Client: The target is barrier-to-autointegration factor, a small DNA-binding protein. Its sequence is: MTTSQKHQDFVAEPIGDKSLGTLVGIGDVLGRKLEDKGFDKAYVVLGQFLVLKDLFREWLKDTCGANAKQSRDCYGCLKEWCDAFL

The starting binder is a nanobody: ELQLVESGGGLVQAGGSLTVSCAASGRTDGILISGWSRQAPGKERELVAGISSNGYPRYADTVKGRFTISRDNAKNTLYLQMNSLKPEDTAMYYCAASLRVDRYHVRLYWGQGTQVTVSG

Backbone model:
């Protein structure tokens, strides 16, 4: 099993005021694109995931240009976080 | 506490149109996104549409081109315009919203639902 340290760190704690960069698959470039559209914290992105569910990956791709791996990784860390904390 | 109340459901013939509404009250300042889901008898609840704070809507493939989601921020009301309705659109329609409830928590809220029945 190959879950990254970033993934393990993200799912280990409450969402709080975590930055976009703590989301797996979201680096500086995608983070800046999200911020430009008003999605400036991890909790804002989590909020999208909670409602959009199966549509989240397409929303992420359209909003910040995430590729298939990046959107899968971001979806995965958010889903695991929700399974653990919700 | 956030409360979501749907209205506007009813019986409509196939090919017809219907608009359902969702009024949000209480702690509306912390809403991150709103959307509509539906559940037909014997089926799992499925997302129909969502609309993020940047105003761009997303739709399930099964309703794309027929349904339109919109939001009136002044009235804290979410709308779903449903056109070209089909019998398979028959379901309980639920409003959903995610809310930042405090510094550490985001929570998903649901309304009680409004029934849409498409005959024919």
């Amino acid at each position: 099993m190959t879950t990254s340290q970033k993934h393990q760190d993200f799912v280990a704690e409450p969402i709080g005021d975590k930055s976009l960069g703590t989301l797996v698959g979201i680096g500086d470039v995608l983070g800046r694109k999200l911020e430009d559209k008003g999605f400036d914290k991890a909790y804002v992105v989590l909020g999208q995931f909670l409602v959009l569910k199966d549509l989240f990956r397409e929303w992420l791709k359209d909003t910040c240009g995430a590729n298939a791996k990046q959107s899968r990784d971001c979806y995965g860390c958010l889903k695991e976080w929700c399974d653990a904390f919700l | 506490e956030l409360q979501l109340v749907e209205s506007g459901g009813g019986l409509v013939q196939a090919g017809g149109s219907l608009t359902v509404s969702c009024a949000a009250s209480g702690r509306t300042d912390g809403i991150l996104i709103s959307g509509w889901s539906r559940q037909a008898p014997g089926k799992e609840r499925e997302l129909v549409a969502g609309i993020s704070s940047n105003g761009y809507p997303r739709y399930a493939d099964t309703v794309k081109g027929r349904f339109t989601i919109s939001r009136d921020n002044a009235k804290n009301t979410l709308y779903l315009q449903m056109n070209s309705l089909k019998p398979e659109d028959t379901a309980m329609y639920y409003c959903a919203a995610s809310l930042r409830v405090d510094r550490y928590h985001v929570r998903l809220y649901w309304g009680q639902g409004t029934q849409v029945t498409v005959s024919g």

Where does it sit?

Consultant: Mainly against the target helix running through Y43, G47 and V51, and on neighbouring helices and loops. Numbering is sequential along each chain, not an antibody scheme. All structures and outcomes here are computed predictions, untested by experiment.

Client: In CDR1, binder L32 touches target Y43 and G47, with a backbone hydrogen bond to Q48, while binder I33 touches target Q48, V51 and L52. Is binding lost with L to Y at position 32 and I to A at position 33?

Consultant: Yes, predicted binding declines. Tyrosine adds target V44, but alanine loses L52, and binder S52 leaves target F39. Neither swap can be blamed alone. The parent sequence, our best so far, stays.

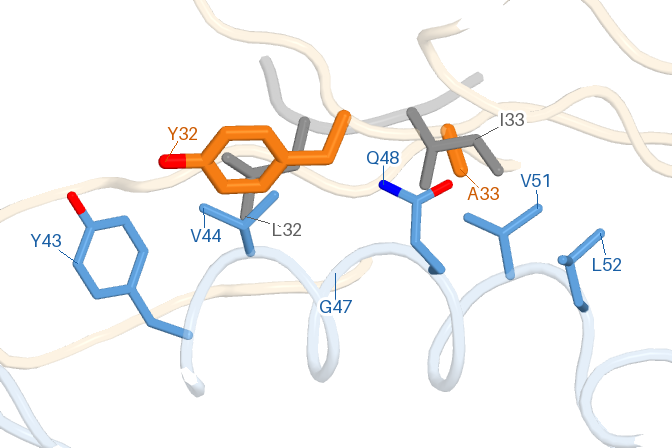
L to Y at position 32 and I to A at position 33 near target Y43 and V51, with old side chains gray, new ones orange and target residues blue. The close-ups each come from a single predicted structure, whose polar contacts are dashed; some don't hold up in repeat predictions, and the text doesn't count them.

Client: Binder R103, in CDR3, grazes target G16 and D17. How does R to H at position 103 look?

Consultant: Unremarkable, with predicted binding unchanged. Histidine rests against both and bonds to G16's backbone, without evident benefit, so it isn't kept.

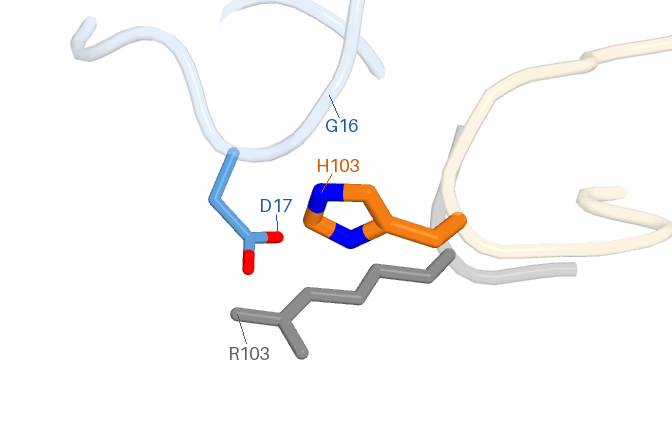
R to H at position 103, beside target G16 and D17.

Client: Binder A97 skims target V51. What does A to V at position 97 do, together with R to T at position 103?

Consultant: Nothing notable; modelled binding holds steady. Both remain at the interface's fringe, and neither is kept.

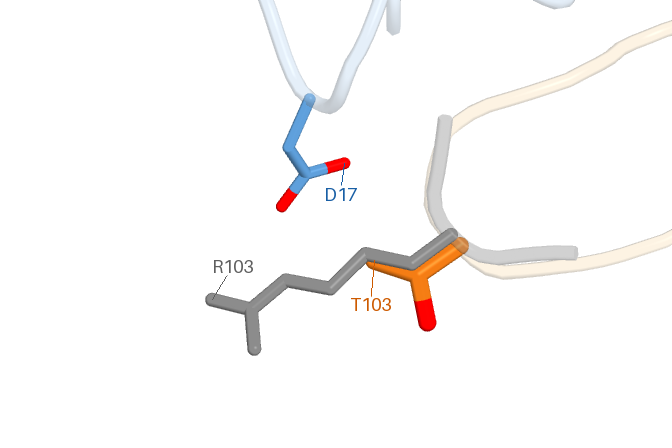
R to T at position 103, beside target D17.

Client: Back beside target Y43, G47 and Q48, is binding lost with L to I at position 32?

Consultant: No, it's predicted to be preserved. Isoleucine gains target V44 and loses the Q48 hydrogen bond, perhaps an even trade. Leucine stays.

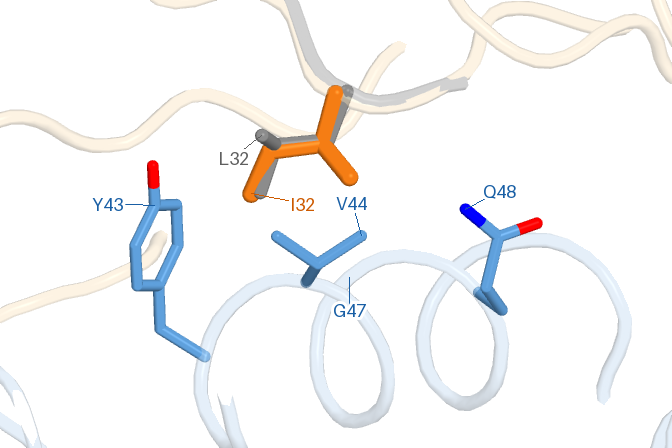
L to I at position 32, among target Y43, V44, G47 and Q48.

Client: How does L to N at position 32 look in that same spot?

Consultant: Very poor; predicted binding deteriorates sharply, and the mutant cannot be placed reliably. A polar amide probably suits this patch less than a hydrophobic side chain does.

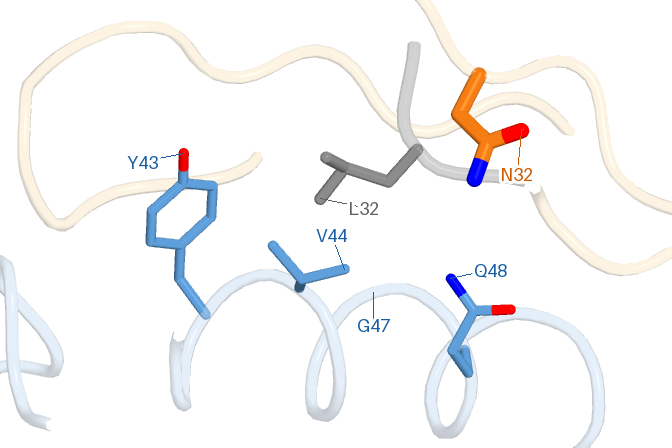
L to N at position 32, overlaid on the parent's pose near target Y43 and G47.

Client: Binder Y59, in CDR2, only brushes target L55. What does Y to L at position 59 do?

Consultant: Computed binding holds steady. Leucine is equally peripheral, and new contacts elsewhere, with target V51 and K37, bring no clear gain. The parent sequence stands.

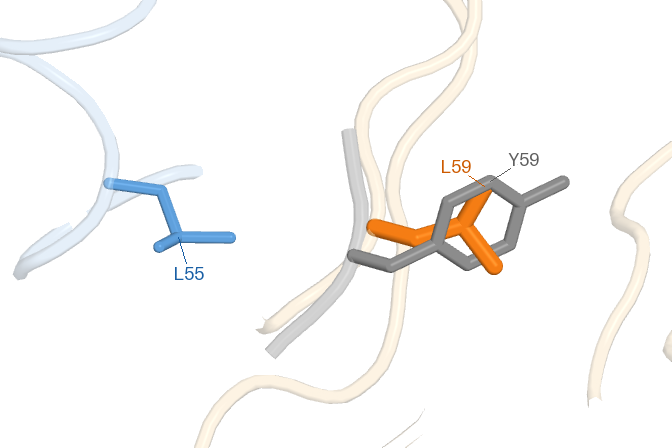
Y to L at position 59, beside target L55.

Client: Binder S52 touches target F39. Binder S98 lies against target G47 and L50, hydrogen-bonding to G47's backbone. Is binding lost with S to T at both positions 52 and 98?

Consultant: Yes, predicted binding declines steeply, leaving no dependable pose. An extra methyl at 98 may crowd the target helix, though this mutant doesn't separate the swaps.

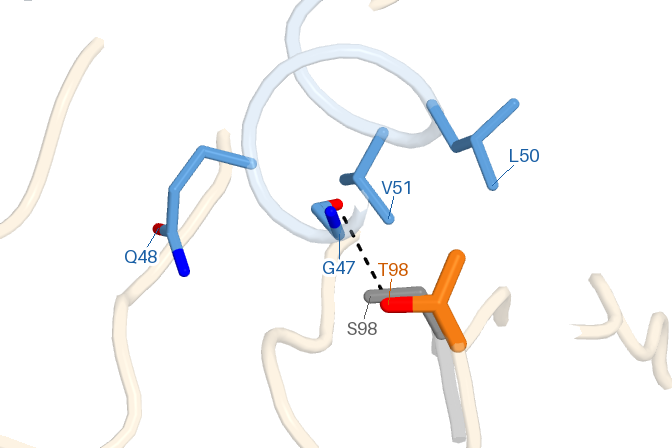
S to T at position 98, near target G47 and L50.

Client: Binder Y104 hovers at the edge of target P14, I15 and G16. How does Y to D at position 104 look?

Consultant: Promising: predicted binding improves. Aspartate settles against target P14, perhaps because a shorter side chain fits this loop more easily. This mutant becomes the parent sequence.

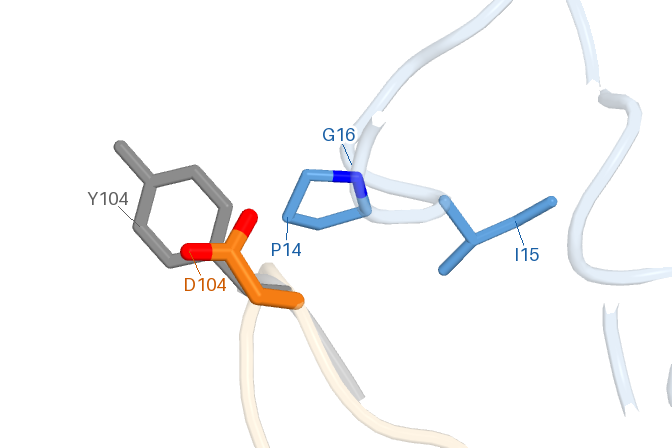
Y to D at position 104, beside target P14, I15 and G16.

Client: Binder D104 now meets target P14, and binder L108 meets target L50. What do D to Y at position 104 and L to I at position 108 do?

Consultant: They weaken modelled binding. Isoleucine adds target V51, but tyrosine loosens the P14 contact, probably undoing the earlier gain.

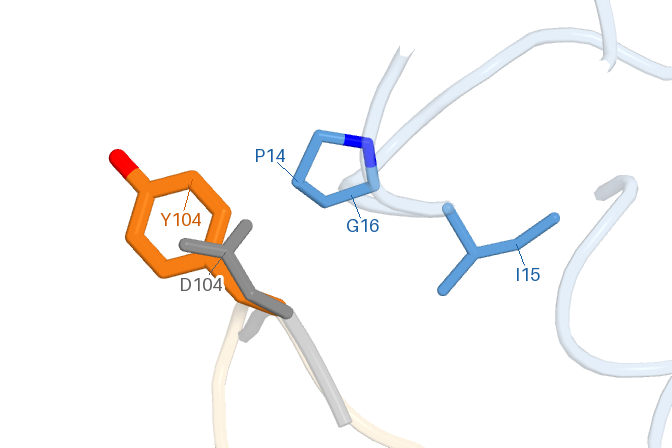
D to Y at position 104, beside target P14, I15 and G16.

Client: Binder Y56 has no consistent target partner. Is binding lost with Y to P at position 56?

Consultant: No, it's expected to be preserved. Proline finds no partner either, and binder S52 slips off target F39 at little apparent cost. Tyrosine stays.

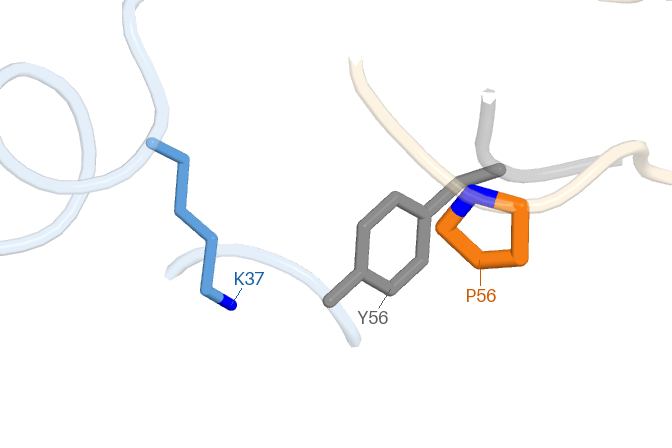
Y to P at position 56, with target K37.

Client: Binder S98 bonds to target G47 and, like binder L108, touches target L50. How do S to R at position 98 and L to T at position 108 look?

Consultant: Very poor; computed binding falls sharply, and no trustworthy pose emerges. Arginine may be too large against the helix, while threonine offers L50 less hydrophobic surface.

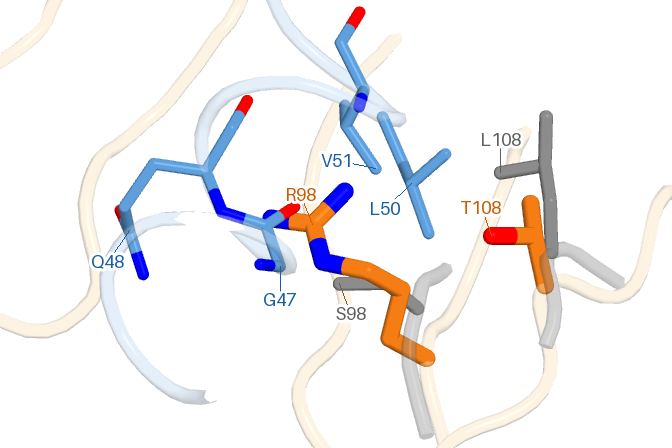
S to R at position 98 and L to T at position 108, overlaid on the parent's pose near target G47 and L50.

Client: Binder I33 contacts target Q48, V51 and L52, while binder H105 grazes target I15. What do I to A at position 33 and H to Y at position 105 do?

Consultant: They strengthen predicted binding, and both enter the parent sequence. Alanine gives up target L52, while tyrosine reaches P14, W81 and F85. Binder R103 and D104 gain backbone hydrogen bonds with target G16 and I15, respectively. CDR3 may be better seated, but the credit belongs to the pair.

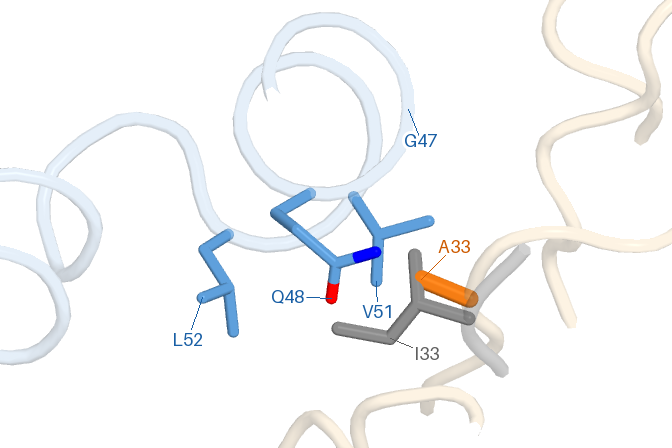
I to A at position 33, near target Q48, V51 and L52.

Client: Binder Y59 still skims target L55. Is binding lost with Y to W at position 59?

Consultant: No, it's preserved in the predictions. Tryptophan remains marginal too. Binder Y56 picks up target K37, F39 and W59 without clear benefit, so the swap isn't kept.

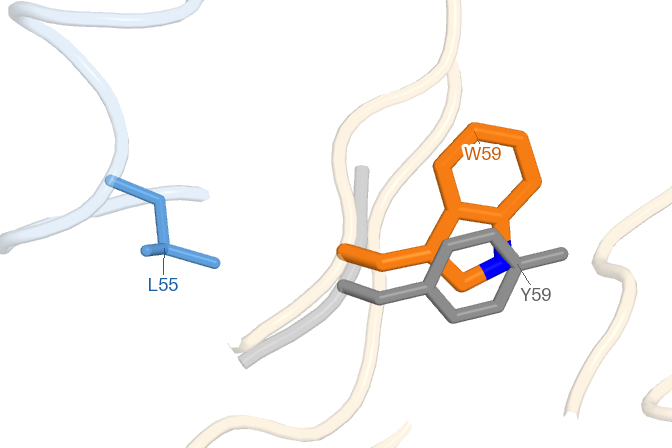
Y to W at position 59, beside target L55.

Client: Binder A97 brushes target V51. Binder R100 forms a salt bridge with target D17 and hydrogen bonds with Y43 and G16's backbone. How do A to L at position 97 and R to D at position 100 look?

Consultant: Very poor; modelled binding deteriorates greatly. Leucine stays peripheral, aspartate merely rests on target Y43, and binder R103 loses its bonds to target G16 and D17. Repulsion from D17 is a plausible cause, though the swaps aren't separated.

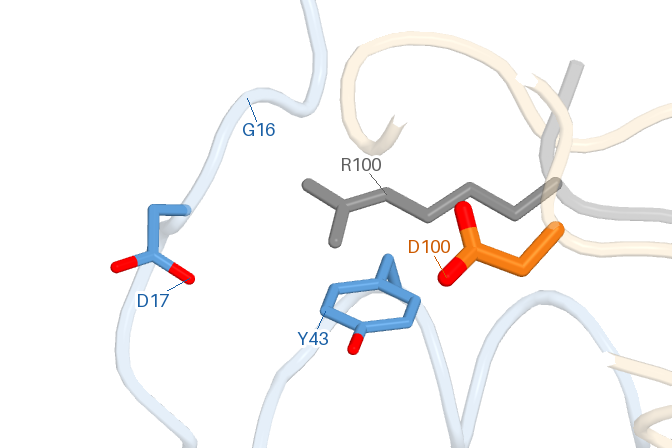
R to D at position 100, near target G16, D17 and Y43.

Client: Binder R103 bonds to target G16 and pairs with D17's charge, while binder D104 engages target P14 and I15. What do R to E at position 103 and D to Y at position 104 do?

Consultant: They weaken predicted binding. Tyrosine retains aspartate's contacts, but glutamate loses the salt bridge and backbone bond, again suggesting that acid near target D17 is unwelcome.

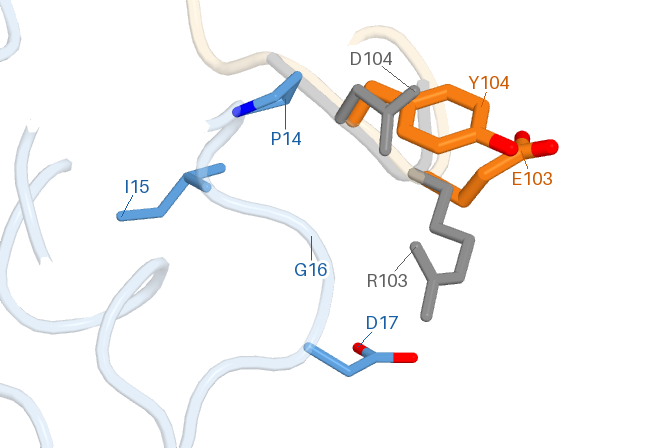
R to E at position 103 and D to Y at position 104, along target P14 to D17.

Client: Binder Y105 lies against target P14, W81 and F85. Is binding lost with Y to H at position 105?

Consultant: No, computed binding is preserved. Histidine only grazes target I15, and binder D104 loses its backbone bond, so the contacts don't explain this. Tyrosine stays, but cannot be credited alone for the earlier gain.

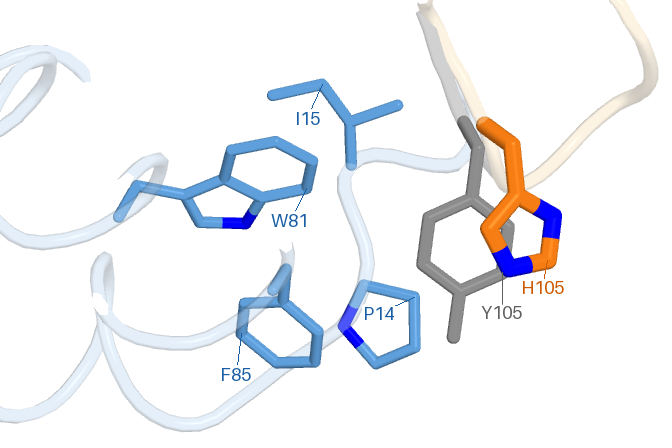
Y to H at position 105, near target P14, I15, W81 and F85.

Client: Binder S52 touches target F39. Binder R58 contacts target L52 and W59 and forms a salt bridge with D62. How do S to T at position 52 and R to M at position 58 look?

Consultant: Promising: predicted binding improves, and both are kept. Threonine touches target F39 and W59, while methionine lies across L52, L55, E58 and W59. Binder S53 and Y56 gain hydrogen bonds to target Q48 and D62, respectively, though binder R100 loses its bond to target Y43. Hydrophobic packing may outweigh the lost salt bridge. Threonine's fit here also points to position 98 in the double-threonine setback.

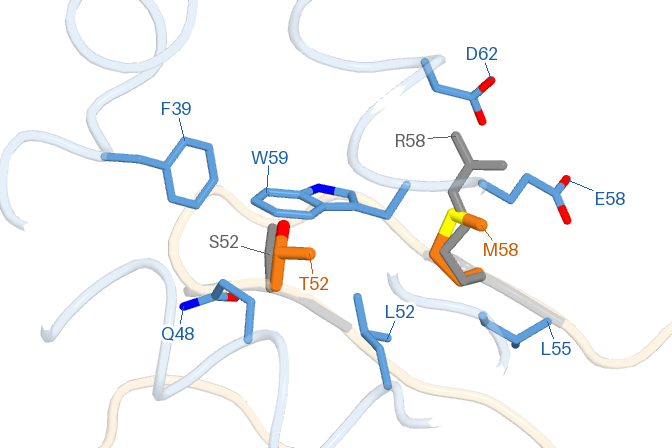
S to T at position 52 and R to M at position 58, near target F39, L55, W59 and D62.

Client: Which design is best overall?

Consultant: That one, predicted to bind far better than the start. It carries binder A33, T52, M58, D104 and Y105: ELQLVESGGGLVQAGGSLTVSCAASGRTDGILASGWSRQAPGKERELVAGITSNGYPMYADTVKGRFTISRDNAKNTLYLQMNSLKPEDTAMYYCAASLRVDRDYVRLYWGQGTQVTVSG

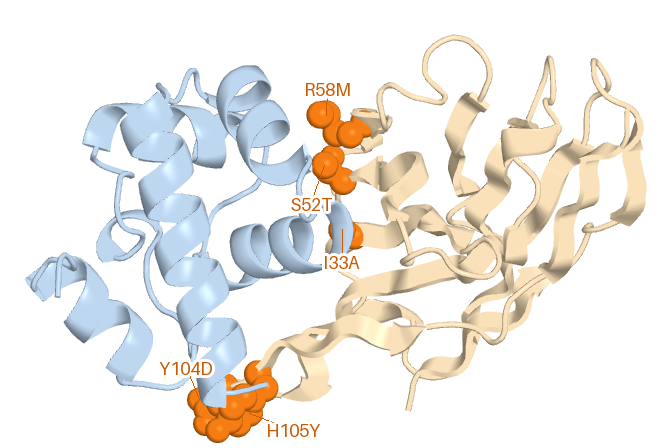
The whole final complex, with the target pale blue, the binder pale orange and changed side chains as orange spheres.

Client: So what does this target want from a binder?

Consultant: Along the target's central helix, the predictions favor an aliphatic residue at binder position 32, a small hydrogen-bonding serine at 98, and hydrophobic contacts from L47, V106 and L108. Around target F39 and W59, they favor binder T52 with M58. At the target loop from P14 to D17, they favor arginine at binder 100 and aspartate at 104, with Y105 helping when introduced alongside A33. Binder positions 56 and 59 look tolerant.

They disfavor asparagine at binder 32 and, judging from paired swaps, larger side chains at 98 and acids at 100 or 103.